# Antibody substitutions against an ArnR1-like winged helix-turn-helix protein

The target is an ArnR1-like winged helix-turn-helix domain-containing protein from Candidatus Nitrosocosmicus oleophilus.

Target sequence: MLLSLKEDLIVKILEISKEGIAKSKIFESLTYLSKSQINRTLAYIVDNRMLQFTEINLQYVTTDKGLSYLEDRYNQKL

Starting antibody Fv, numbered sequentially along each chain: VH: QVQLVESGGGLVKPGGSLRLSCAASGFTFSSYWMTWIRQAPGQGLEWVSYISADGGKIYYADSVKGRFTISRDNAKNSLFLQMNSLRVEDTAVYYCARSRNPLTFRVWGQGTTVTVSS VL: DIQMTQSPSSLSASVGDRVTITCRASQSIYLSLNWYQQKPGKAPKLLIYAAIILQSGVPSRFSGSGSGTDFTLTISSLQPEDFATYYCQQHLLGTPTTFGQGTRLEIK

Predicted starting complex, target first:
């Protein structure tokens, strides 16, 4: 249950970040989740190189590895 | 200023051909995927084709596959759609649109009208 | 291909009304959905991307919700400039992108 919820949040963040998104916009869009939970998940995804933070734009952008992760998840559910 | 301008639309008979152009300005054209989207009179939006930034990946809707050819010239900041064997159901306003990938269309041209009629 | 079905096909409403428009996918598309607004004679304009993210410069009265197969665009207090046709678009990786048939929002 808890691991499954974390994986669902990973997928959501990768999906909304495909073309770049600011952290404040992520918080505004996922208001039903705590900031602490979102922050930990962002850190995990960045550490796993599925998400990249760009300091120039202050945005999170889904990497090619992150896009591959999404595609694998979509194929597993087909 | 970011801009896309379509041209080349007109009246053509069934079985005829047209070539559409889309001129891009105000951004690094070679960094973006480009897409053709059409809209028949009084109807909704229909994706036609998209091409990757370097031109290496090309995709077509089933309705146009084998008849339409998308291409780009990154040196001239131009996108093209060669339309052959035109049918009455190809009658539409044709838009070009820009995206970082073929997912979200934030910049659109004004459209060019293609009418296929005897 | 993934079919996108919008409801209603048309809708009459008054300025100040809360309006909801729905879009349903024939299979799960997760959050891979955009909403566009189109006025007569104009190109579409992006309102919402990734189902829930408000595009820069779009008024906060617009919001998107949903995931999976069922999605909603909401206008919290309708303004005169909001009378237009609204389209959803799915863009699930590995599938041809498709649009809903549109919802025309008219003055009552």
């Amino acid at each position: 249950m808890l691991l499954s919820l974390k994986e669902d949040l990973i997928v959501k963040i990768l999906e909304i970040s495909k073309e770049g998104i600011a952290k404040s916009k992520i918080f505004e869009s996922l208001t039903y989740l705590s900031k602490s939970q979102i922050n930990r998940t962002l850190a995990y995804i960045v550490d796993n190189r599925m998400l990249q933070f760009t300091e120039i734009n202050l945005q999170y952008v889904t990497t090619d590895k992150g896009l591959s992760y999404l595609e694998d998840r979509y194929n597993q559910k087909l | 200023q970011v801009q896309l301008v379509e041209s080349g639309g007109g009246l053509v008979k069934p079985g005829g051909s047209l070539r559409l152009s889309c001129a891009a300005s105000g951004f690094t054209f070679s960094s973006y995927w480009m897409t053709w989207i059409r809209q028949a009179p009084g109807q909704g939006l229909e994706w036609v084709s998209y091409i990757s930034a370097d031109g290496g990946k090309i995709y077509y809707a089933d309705s146009v596959k084998g008849r339409f050819t998308i291409s780009r010239d990154n040196a001239k900041n131009s996108l093209f759609l060669q339309m052959n064997s035109l049918r009455v159901e190809d009658t539409a306003v044709y838009y070009c649109a820009r995206s970082r990938n073929p997912l979200t269309f934030r910049v659109w041209g004004q459209g060019t009208t293609v009418t296929v009629s005897s | 291909d993934i079919q996108m079905t919008q409801s209603p096909s048309s809708l009459s409403a008054s300025v100040g009304d809360r309006v909801t428009i729905t879009c349903r996918a024939s299979q799960s598309i997760y959050l891979s959905l955009n909403w566009y607004q189109q006025k007569p004679g104009k190109a579409p304009k992006l309102l919402i991307y990734a189902a829930i993210i408000l595009q820069s410069g779009v008024p906060s009265r617009f919001s998107g919700s949903g995931s999976g197969t069922d999605f909603t665009l909401t206008i919290s207090s309708l303004q005169p400039e909001d009378f237009a046709t609204y389209y959803c678009q799915q863009h699930l990786l590995g599938t041809p992108t498709t649009f809903g048939q549109g919802t025309r929002l008219e003055i009552k």

Every structure and outcome here is computed, and none comes from a binding experiment.

## The CDR3 loops and CDR-L2

The first design changes L to Y at light-chain position 92, in CDR-L3. The starting antibody, which serves as the baseline, has no reliable pose, so the leucine's partners are unknown. The substitution is disfavored by the calculation. The tyrosine version cannot be placed confidently either, leaving no contacts to explain why.

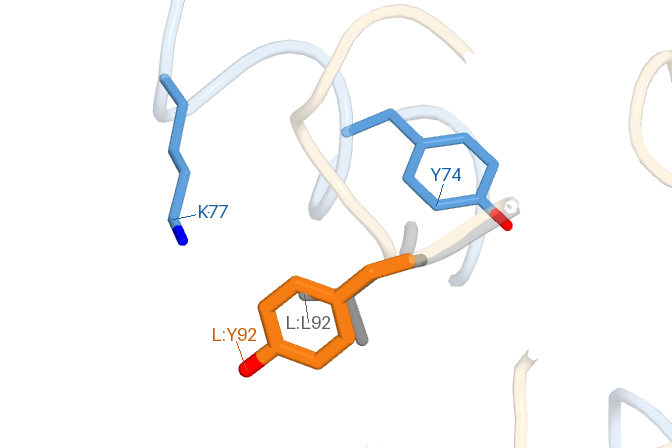
Light-chain L to Y at position 92 near target Y74 and K77, with the old binder laid onto the new pose, the old side chain gray, the new one orange and target residues blue. Here and below, any dashes link polar atoms that lie close in one sampled model; some don't hold up in repeat predictions, and the text doesn't count them.

The next design pairs N to T at heavy-chain position 101 (CDR-H3) with I to A at light-chain position 53 (CDR-L2). Neither original residue has dependable contacts. The pair comes out behind in the prediction, and with the pose still uncertain, the cause stays open.

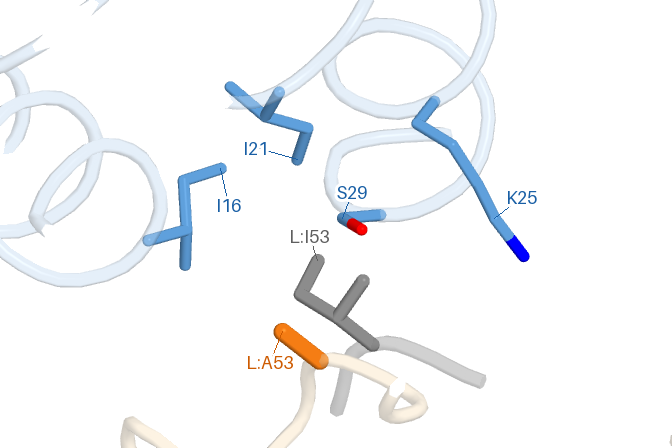
Light-chain I to A at position 53, with target I16, I21, K25 and S29.

Two leucines, also without known partners, change next: L to F at heavy-chain position 103 (CDR-H3) and L to I at light-chain position 93 (CDR-L3). The modelled interface improves, and this design becomes the baseline. A credible pose emerges, with heavy-chain F103 against target K18 and L67, and light-chain I93 against target L67, L70, E71 and Y74. The two side chains plausibly cover one largely hydrophobic patch together, though their shares of the gain cannot be separated.

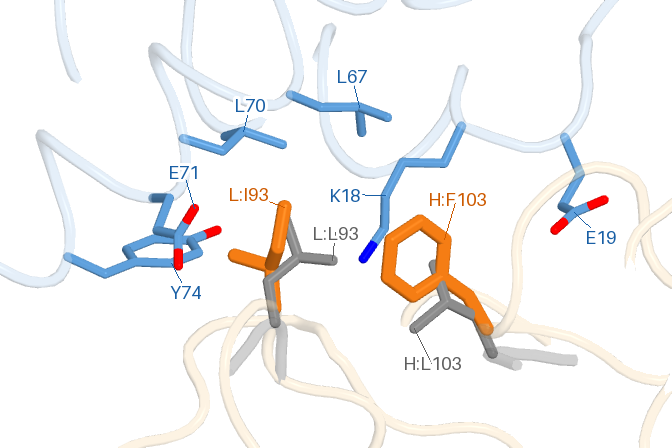
Light-chain L to I at position 93 and heavy-chain L to F at position 103, with target K18, L67, L70, E71 and Y74.

On this baseline, light-chain L92 rests against target Y74. With L to R at position 92, predicted affinity is much higher, and the arginine is carried forward. It keeps Y74 and also reaches target L78, so its length may let it lie across more surface. Elsewhere, heavy-chain R100 meets target V61, the backbone of heavy-chain F103 hydrogen-bonds to target E19, and light-chain Y30 meets target V11, while heavy-chain R106 loses its packing and salt bridge with E19. Part of the benefit may come from this wider resettling.

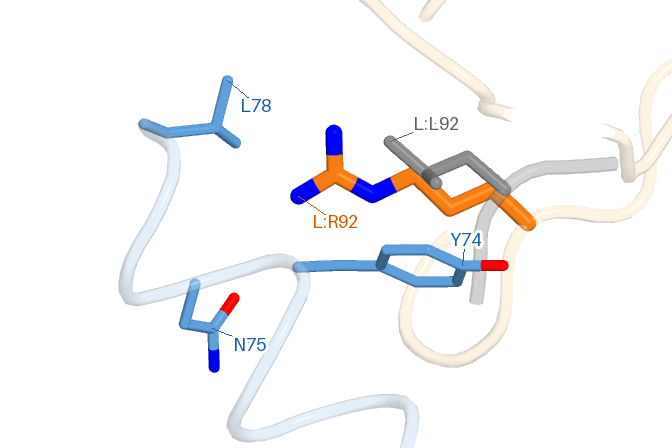
Light-chain L to R at position 92, with target Y74, N75 and L78.

## Around target I16, K18 and E19

The following design combines F to E at heavy-chain position 103 with L to F at light-chain position 54 (CDR-L2). F103 lies against target K18, E19 and L67, and the backbone of L54 hydrogen-bonds to target K25. The modelled interface deteriorates sharply, and no trustworthy pose remains. Replacing a ring with a carboxylate beside the target's leucine and acidic E19 is a likely cost, although the light-chain substitution may contribute.

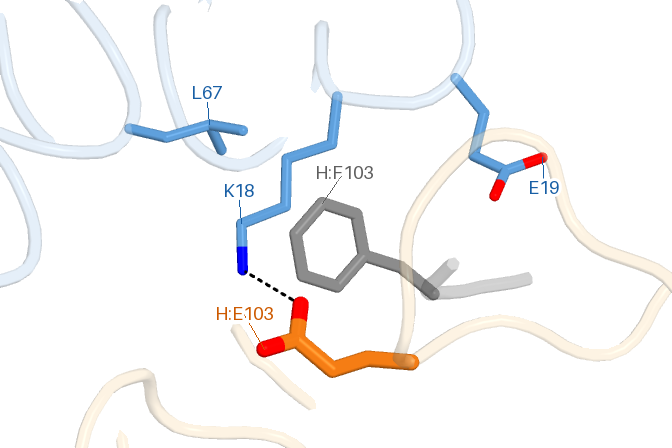
Heavy-chain F to E at position 103, with target K18, E19 and L67.

Next come S to G at heavy-chain position 99 (CDR-H3) and Y to R at light-chain framework position 49. S99 only grazes target E19, and Y49 brushes target I16, G20, I21 and K25. Together the substitutions are predicted to impair binding severely, and the pose becomes uncertain. Glycine could loosen the loop, or arginine could sit poorly near the target's isoleucines and K25.

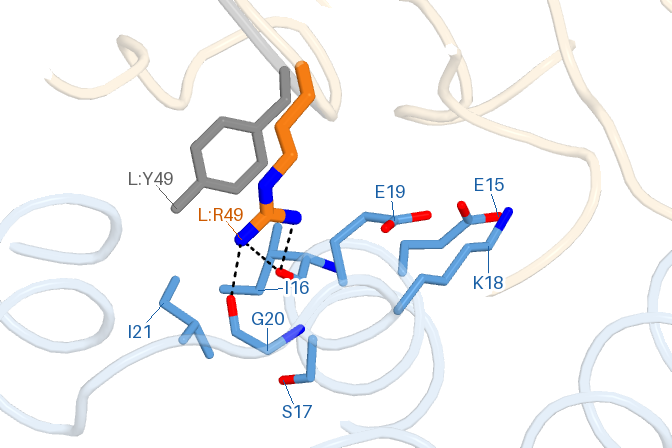
Light-chain Y to R at position 49, with the target stretch from E15 to I21.

The same two lightly touching residues now take other substitutions, S to T at heavy-chain position 99 and Y to I at light-chain position 49. This design falls far behind in the prediction. T99 still grazes target E19, but I49 has no lasting contact. Heavy-chain R100 and N101 lose their backbone hydrogen bonds to E19, and R100 leaves target V61. Heavy-chain T104 and R106 engage E19 instead, and light-chain Y30 bonds to the backbone of target D8. Residues with little direct contact may still help position CDR-H3.

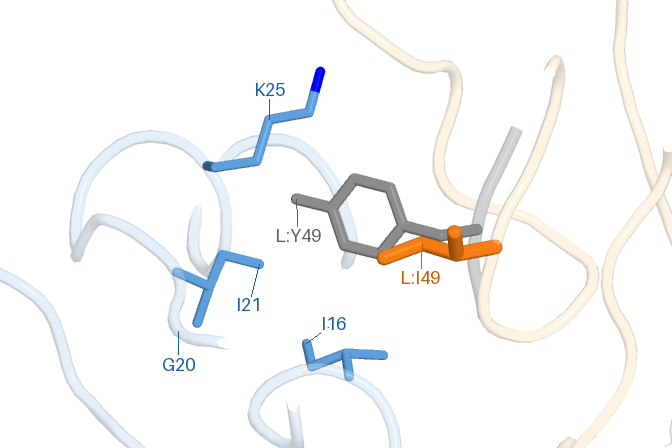
Light-chain Y to I at position 49, with target I16, G20, I21 and K25.

## The light chain along the target's helices

Light-chain Y30, in CDR-L1, touches target V11, K12 and Y74. Changing Y to L at position 30 is strongly disfavored by the calculation. The leucine keeps V11 and Y74 and trades K12 for target R73, while light-chain L31 gains target E15. CDR-H3 rearranges around target E19 as in the previous design. Leucine's shape may seat the loop differently, but the contacts do not account for so large a loss.

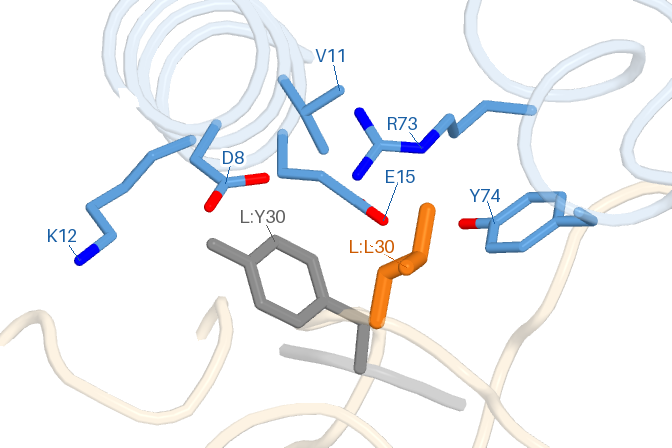
Light-chain Y to L at position 30, with target V11, K12, E15, R73 and Y74.

Two small light-chain residues are enlarged together: S to N at position 32 (CDR-L1) and A to I at position 50 (CDR-L2). S32 hydrogen-bonds to target E15, and A50 sits against target I16. Predicted affinity is much lower, with no dependable pose. Both original residues lie close to the same target helix, so either replacement might crowd it.

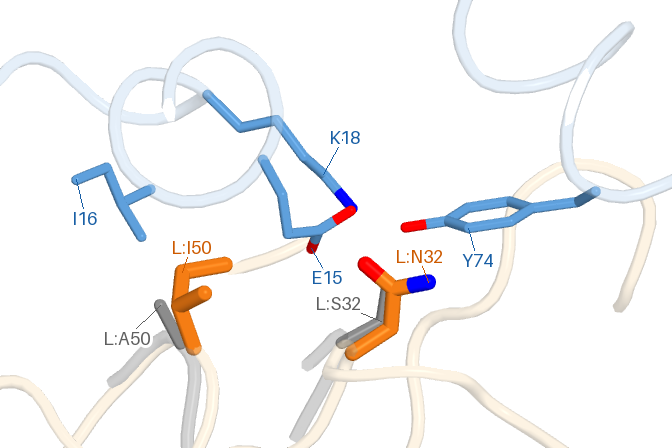
Light-chain S to N at position 32 and A to I at position 50, laid onto the earlier pose, with target E15, I16 and K18.

## CDR-H3 and the surrounding light chain

Another design joins F to Q at heavy-chain position 103 with I to L at light-chain position 53. F103 covers target K18, E19 and L67, while I53 contacts target I16, K25 and S29. The modelled interface deteriorates greatly and can no longer be placed with confidence. Glutamine is neutral, so charge alone seems not to be the issue at position 103. Losing the ring could matter, as could the altered branching at position 53.

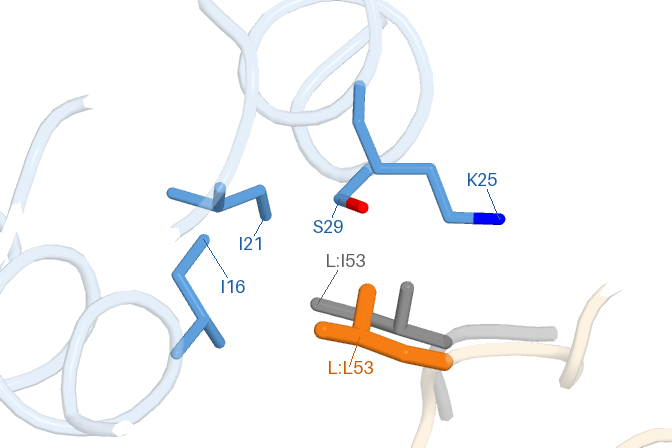
Light-chain I to L at position 53, with target I16, I21, K25 and S29.

Then P to F at heavy-chain position 102 (CDR-H3) accompanies Y to I at light-chain position 49. The proline skims target E19, and the tyrosine lightly meets target I16, G20, I21 and K25. The design comes out behind in the prediction. F102 reaches target K18 and L67, but I49 again lacks a steady partner. Heavy-chain N101 loses hydrogen bonds to target K18 and E19, and R100 leaves target V61, although R106 regains its salt bridge with E19. The added packing may not repay the loss of the proline's rigidity or the tyrosine's support.

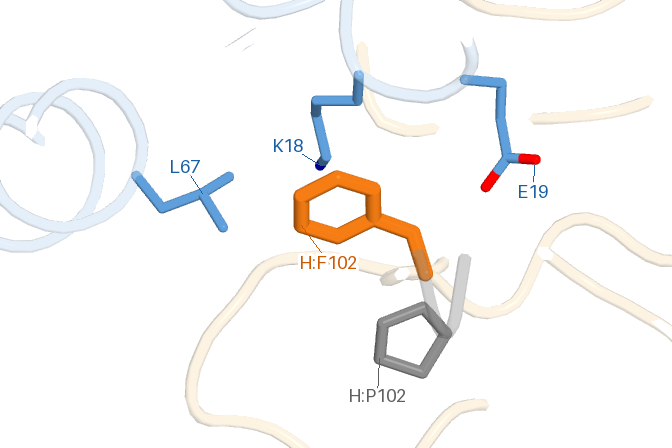
Heavy-chain P to F at position 102, with target K18, E19 and L67.

The light chain next takes Y to D at position 30 and R to T at position 92. Y30 contacts target V11, K12 and Y74, and R92 contacts target Y74 and L78. The combination is predicted to impair binding heavily and yields no reliable pose. Both neighbors of Y74 become short and polar, which probably leaves its ring and V11 poorly covered.

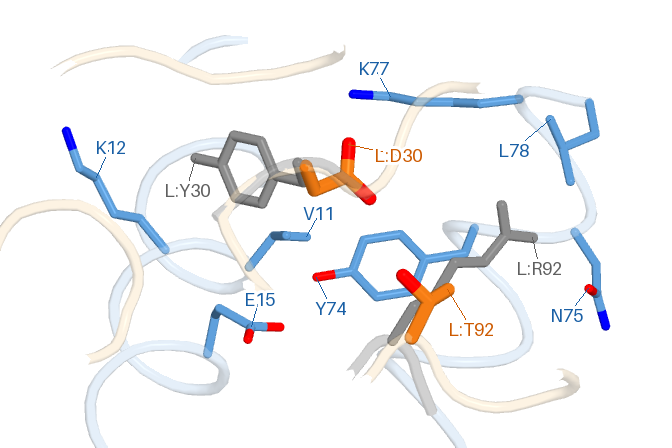
Light-chain Y to D at position 30 and R to T at position 92, laid onto the earlier pose, with target V11, K12, Y74 and L78.

Two arginines are then replaced: R to G at heavy-chain position 100 (CDR-H3) and R to K at light-chain position 92. R100 hydrogen-bonds to target Q59, bonds to E19 through its backbone and rests on V61, while R92 lies on target Y74 and L78. The calculation strongly disfavors this design, and its pose is uncertain. Glycine removes a side chain and adds flexibility, while lysine keeps the charge but lacks arginine's flat guanidinium group. Either could be responsible.

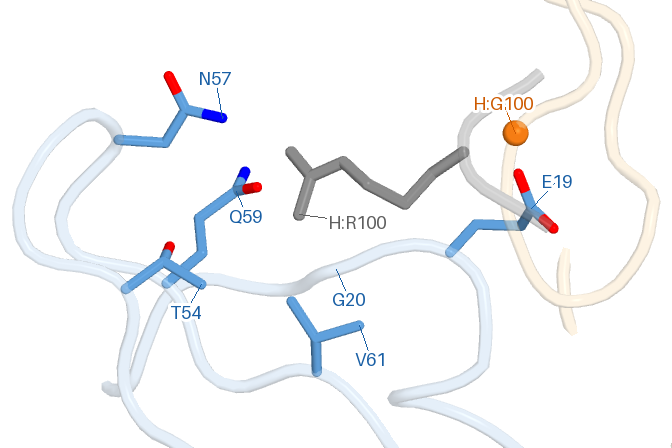
Heavy-chain R to G at position 100, laid onto the earlier pose, with target E19, Q59 and V61.

## CDR-L1 and the patch around target L67 and Y74

Light-chain Y30, still against target V11, K12 and Y74, now changes alone, from Y to V at position 30. Predicted affinity is higher, and the valine joins the baseline. It keeps V11 and Y74 and exchanges K12 for target E15, while the backbone of light-chain I29 gains a hydrogen bond to Y74. Since leucine fared badly here, hydrophobicity is not enough, and valine's compact shape may let the loop approach more closely. Heavy-chain R100 leaves target V61, and N101 and F103 lose their backbone bonds to target E19. The R106 salt bridge with E19 returns, but it also appeared in disfavored designs and is unlikely to explain the gain.

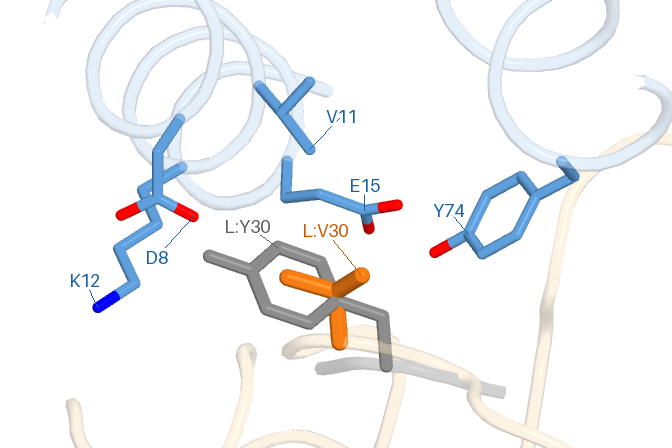
Light-chain Y to V at position 30, with target V11, K12, E15 and Y74.

From this baseline, F to I at heavy-chain position 103 is paired with I to T at light-chain position 53. F103 contacts target K18 and L67, and I53 contacts target I16 and K25. The design lands far behind in the prediction, without a credible pose. Isoleucine may not reproduce the ring's broad face, and threonine offers I16 less nonpolar surface. Their effects cannot be told apart.

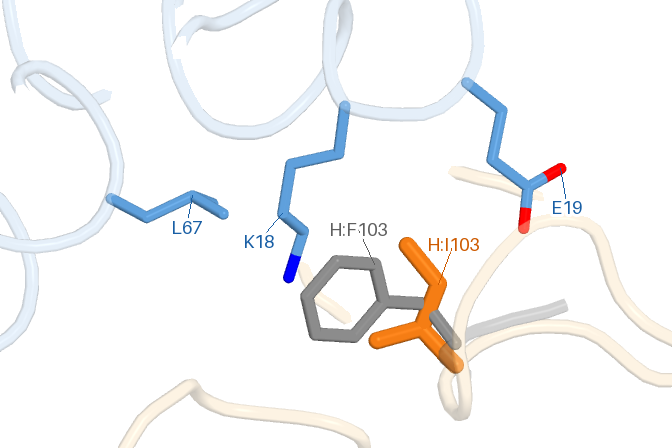
Heavy-chain F to I at position 103, with target K18, E19 and L67.

Light-chain I29, in CDR-L1, meets the target only through its backbone hydrogen bond to Y74. With I to S at position 29, the modelled interface deteriorates drastically and the pose becomes unreliable. Serine has the same backbone, so the likely loss is internal. A hydrophobic side chain here commonly anchors CDR-L1 in the antibody's core.

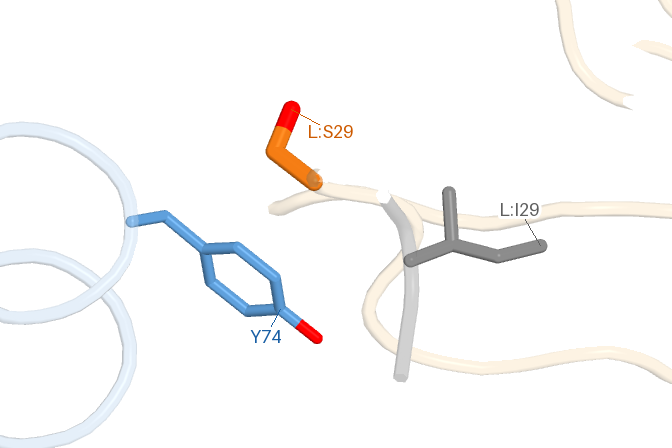
Light-chain I to S at position 29, laid onto the earlier pose, with target Y74.

## What the target wants from a binder

The best design carries L to F at heavy-chain position 103 and three light-chain substitutions: Y to V at position 30, L to R at position 92 and L to I at position 93. It comes out far ahead of the start in the prediction, with an interface modelled at moderate confidence.

Final sequence: VH: QVQLVESGGGLVKPGGSLRLSCAASGFTFSSYWMTWIRQAPGQGLEWVSYISADGGKIYYADSVKGRFTISRDNAKNSLFLQMNSLRVEDTAVYYCARSRNPFTFRVWGQGTTVTVSS VL: DIQMTQSPSSLSASVGDRVTITCRASQSIVLSLNWYQQKPGKAPKLLIYAAIILQSGVPSRFSGSGSGTDFTLTISSLQPEDFATYYCQQHRIGTPTTFGQGTRLEIK

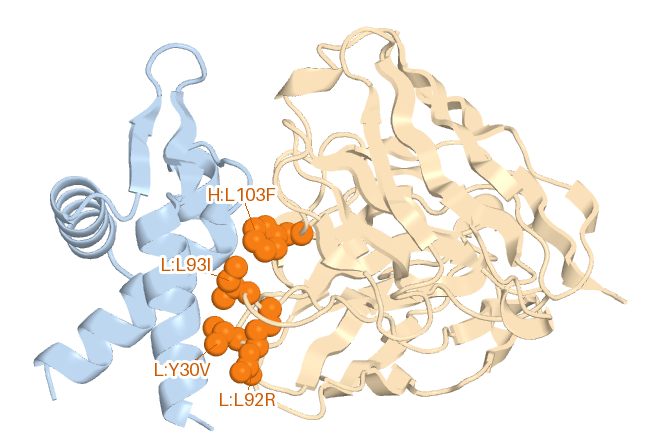
The whole final complex, with the target pale blue, the binder pale orange and side chains that differ from the start as orange spheres.

The predictions favor close, mostly nonpolar cover over target V11, L67, L70 and Y74. Aromatic heavy-chain F103 and branched light-chain I93 supply it together, joined by compact light-chain V30 and long light-chain R92. Only the last two were isolated as gains.

The modelled interface also relies on polar partners for target E15, K18 and E19. Light-chain S32 hydrogen-bonds to E15 and K18, light-chain H91 and heavy-chain N101 bond to K18, and heavy-chain R100, T104 and R106 surround E19. Small light-chain A50 and hydrophobic I53 cover target I16.

The calculation disfavors leucine at light-chain position 30 and serine at position 29. On the weaker evidence of paired substitutions, it also argues against enlarging light-chain S32 and A50, replacing light-chain Y49, I53 or R92, removing the ring of heavy-chain F103, or putting glycine at heavy-chain position 99 or 100.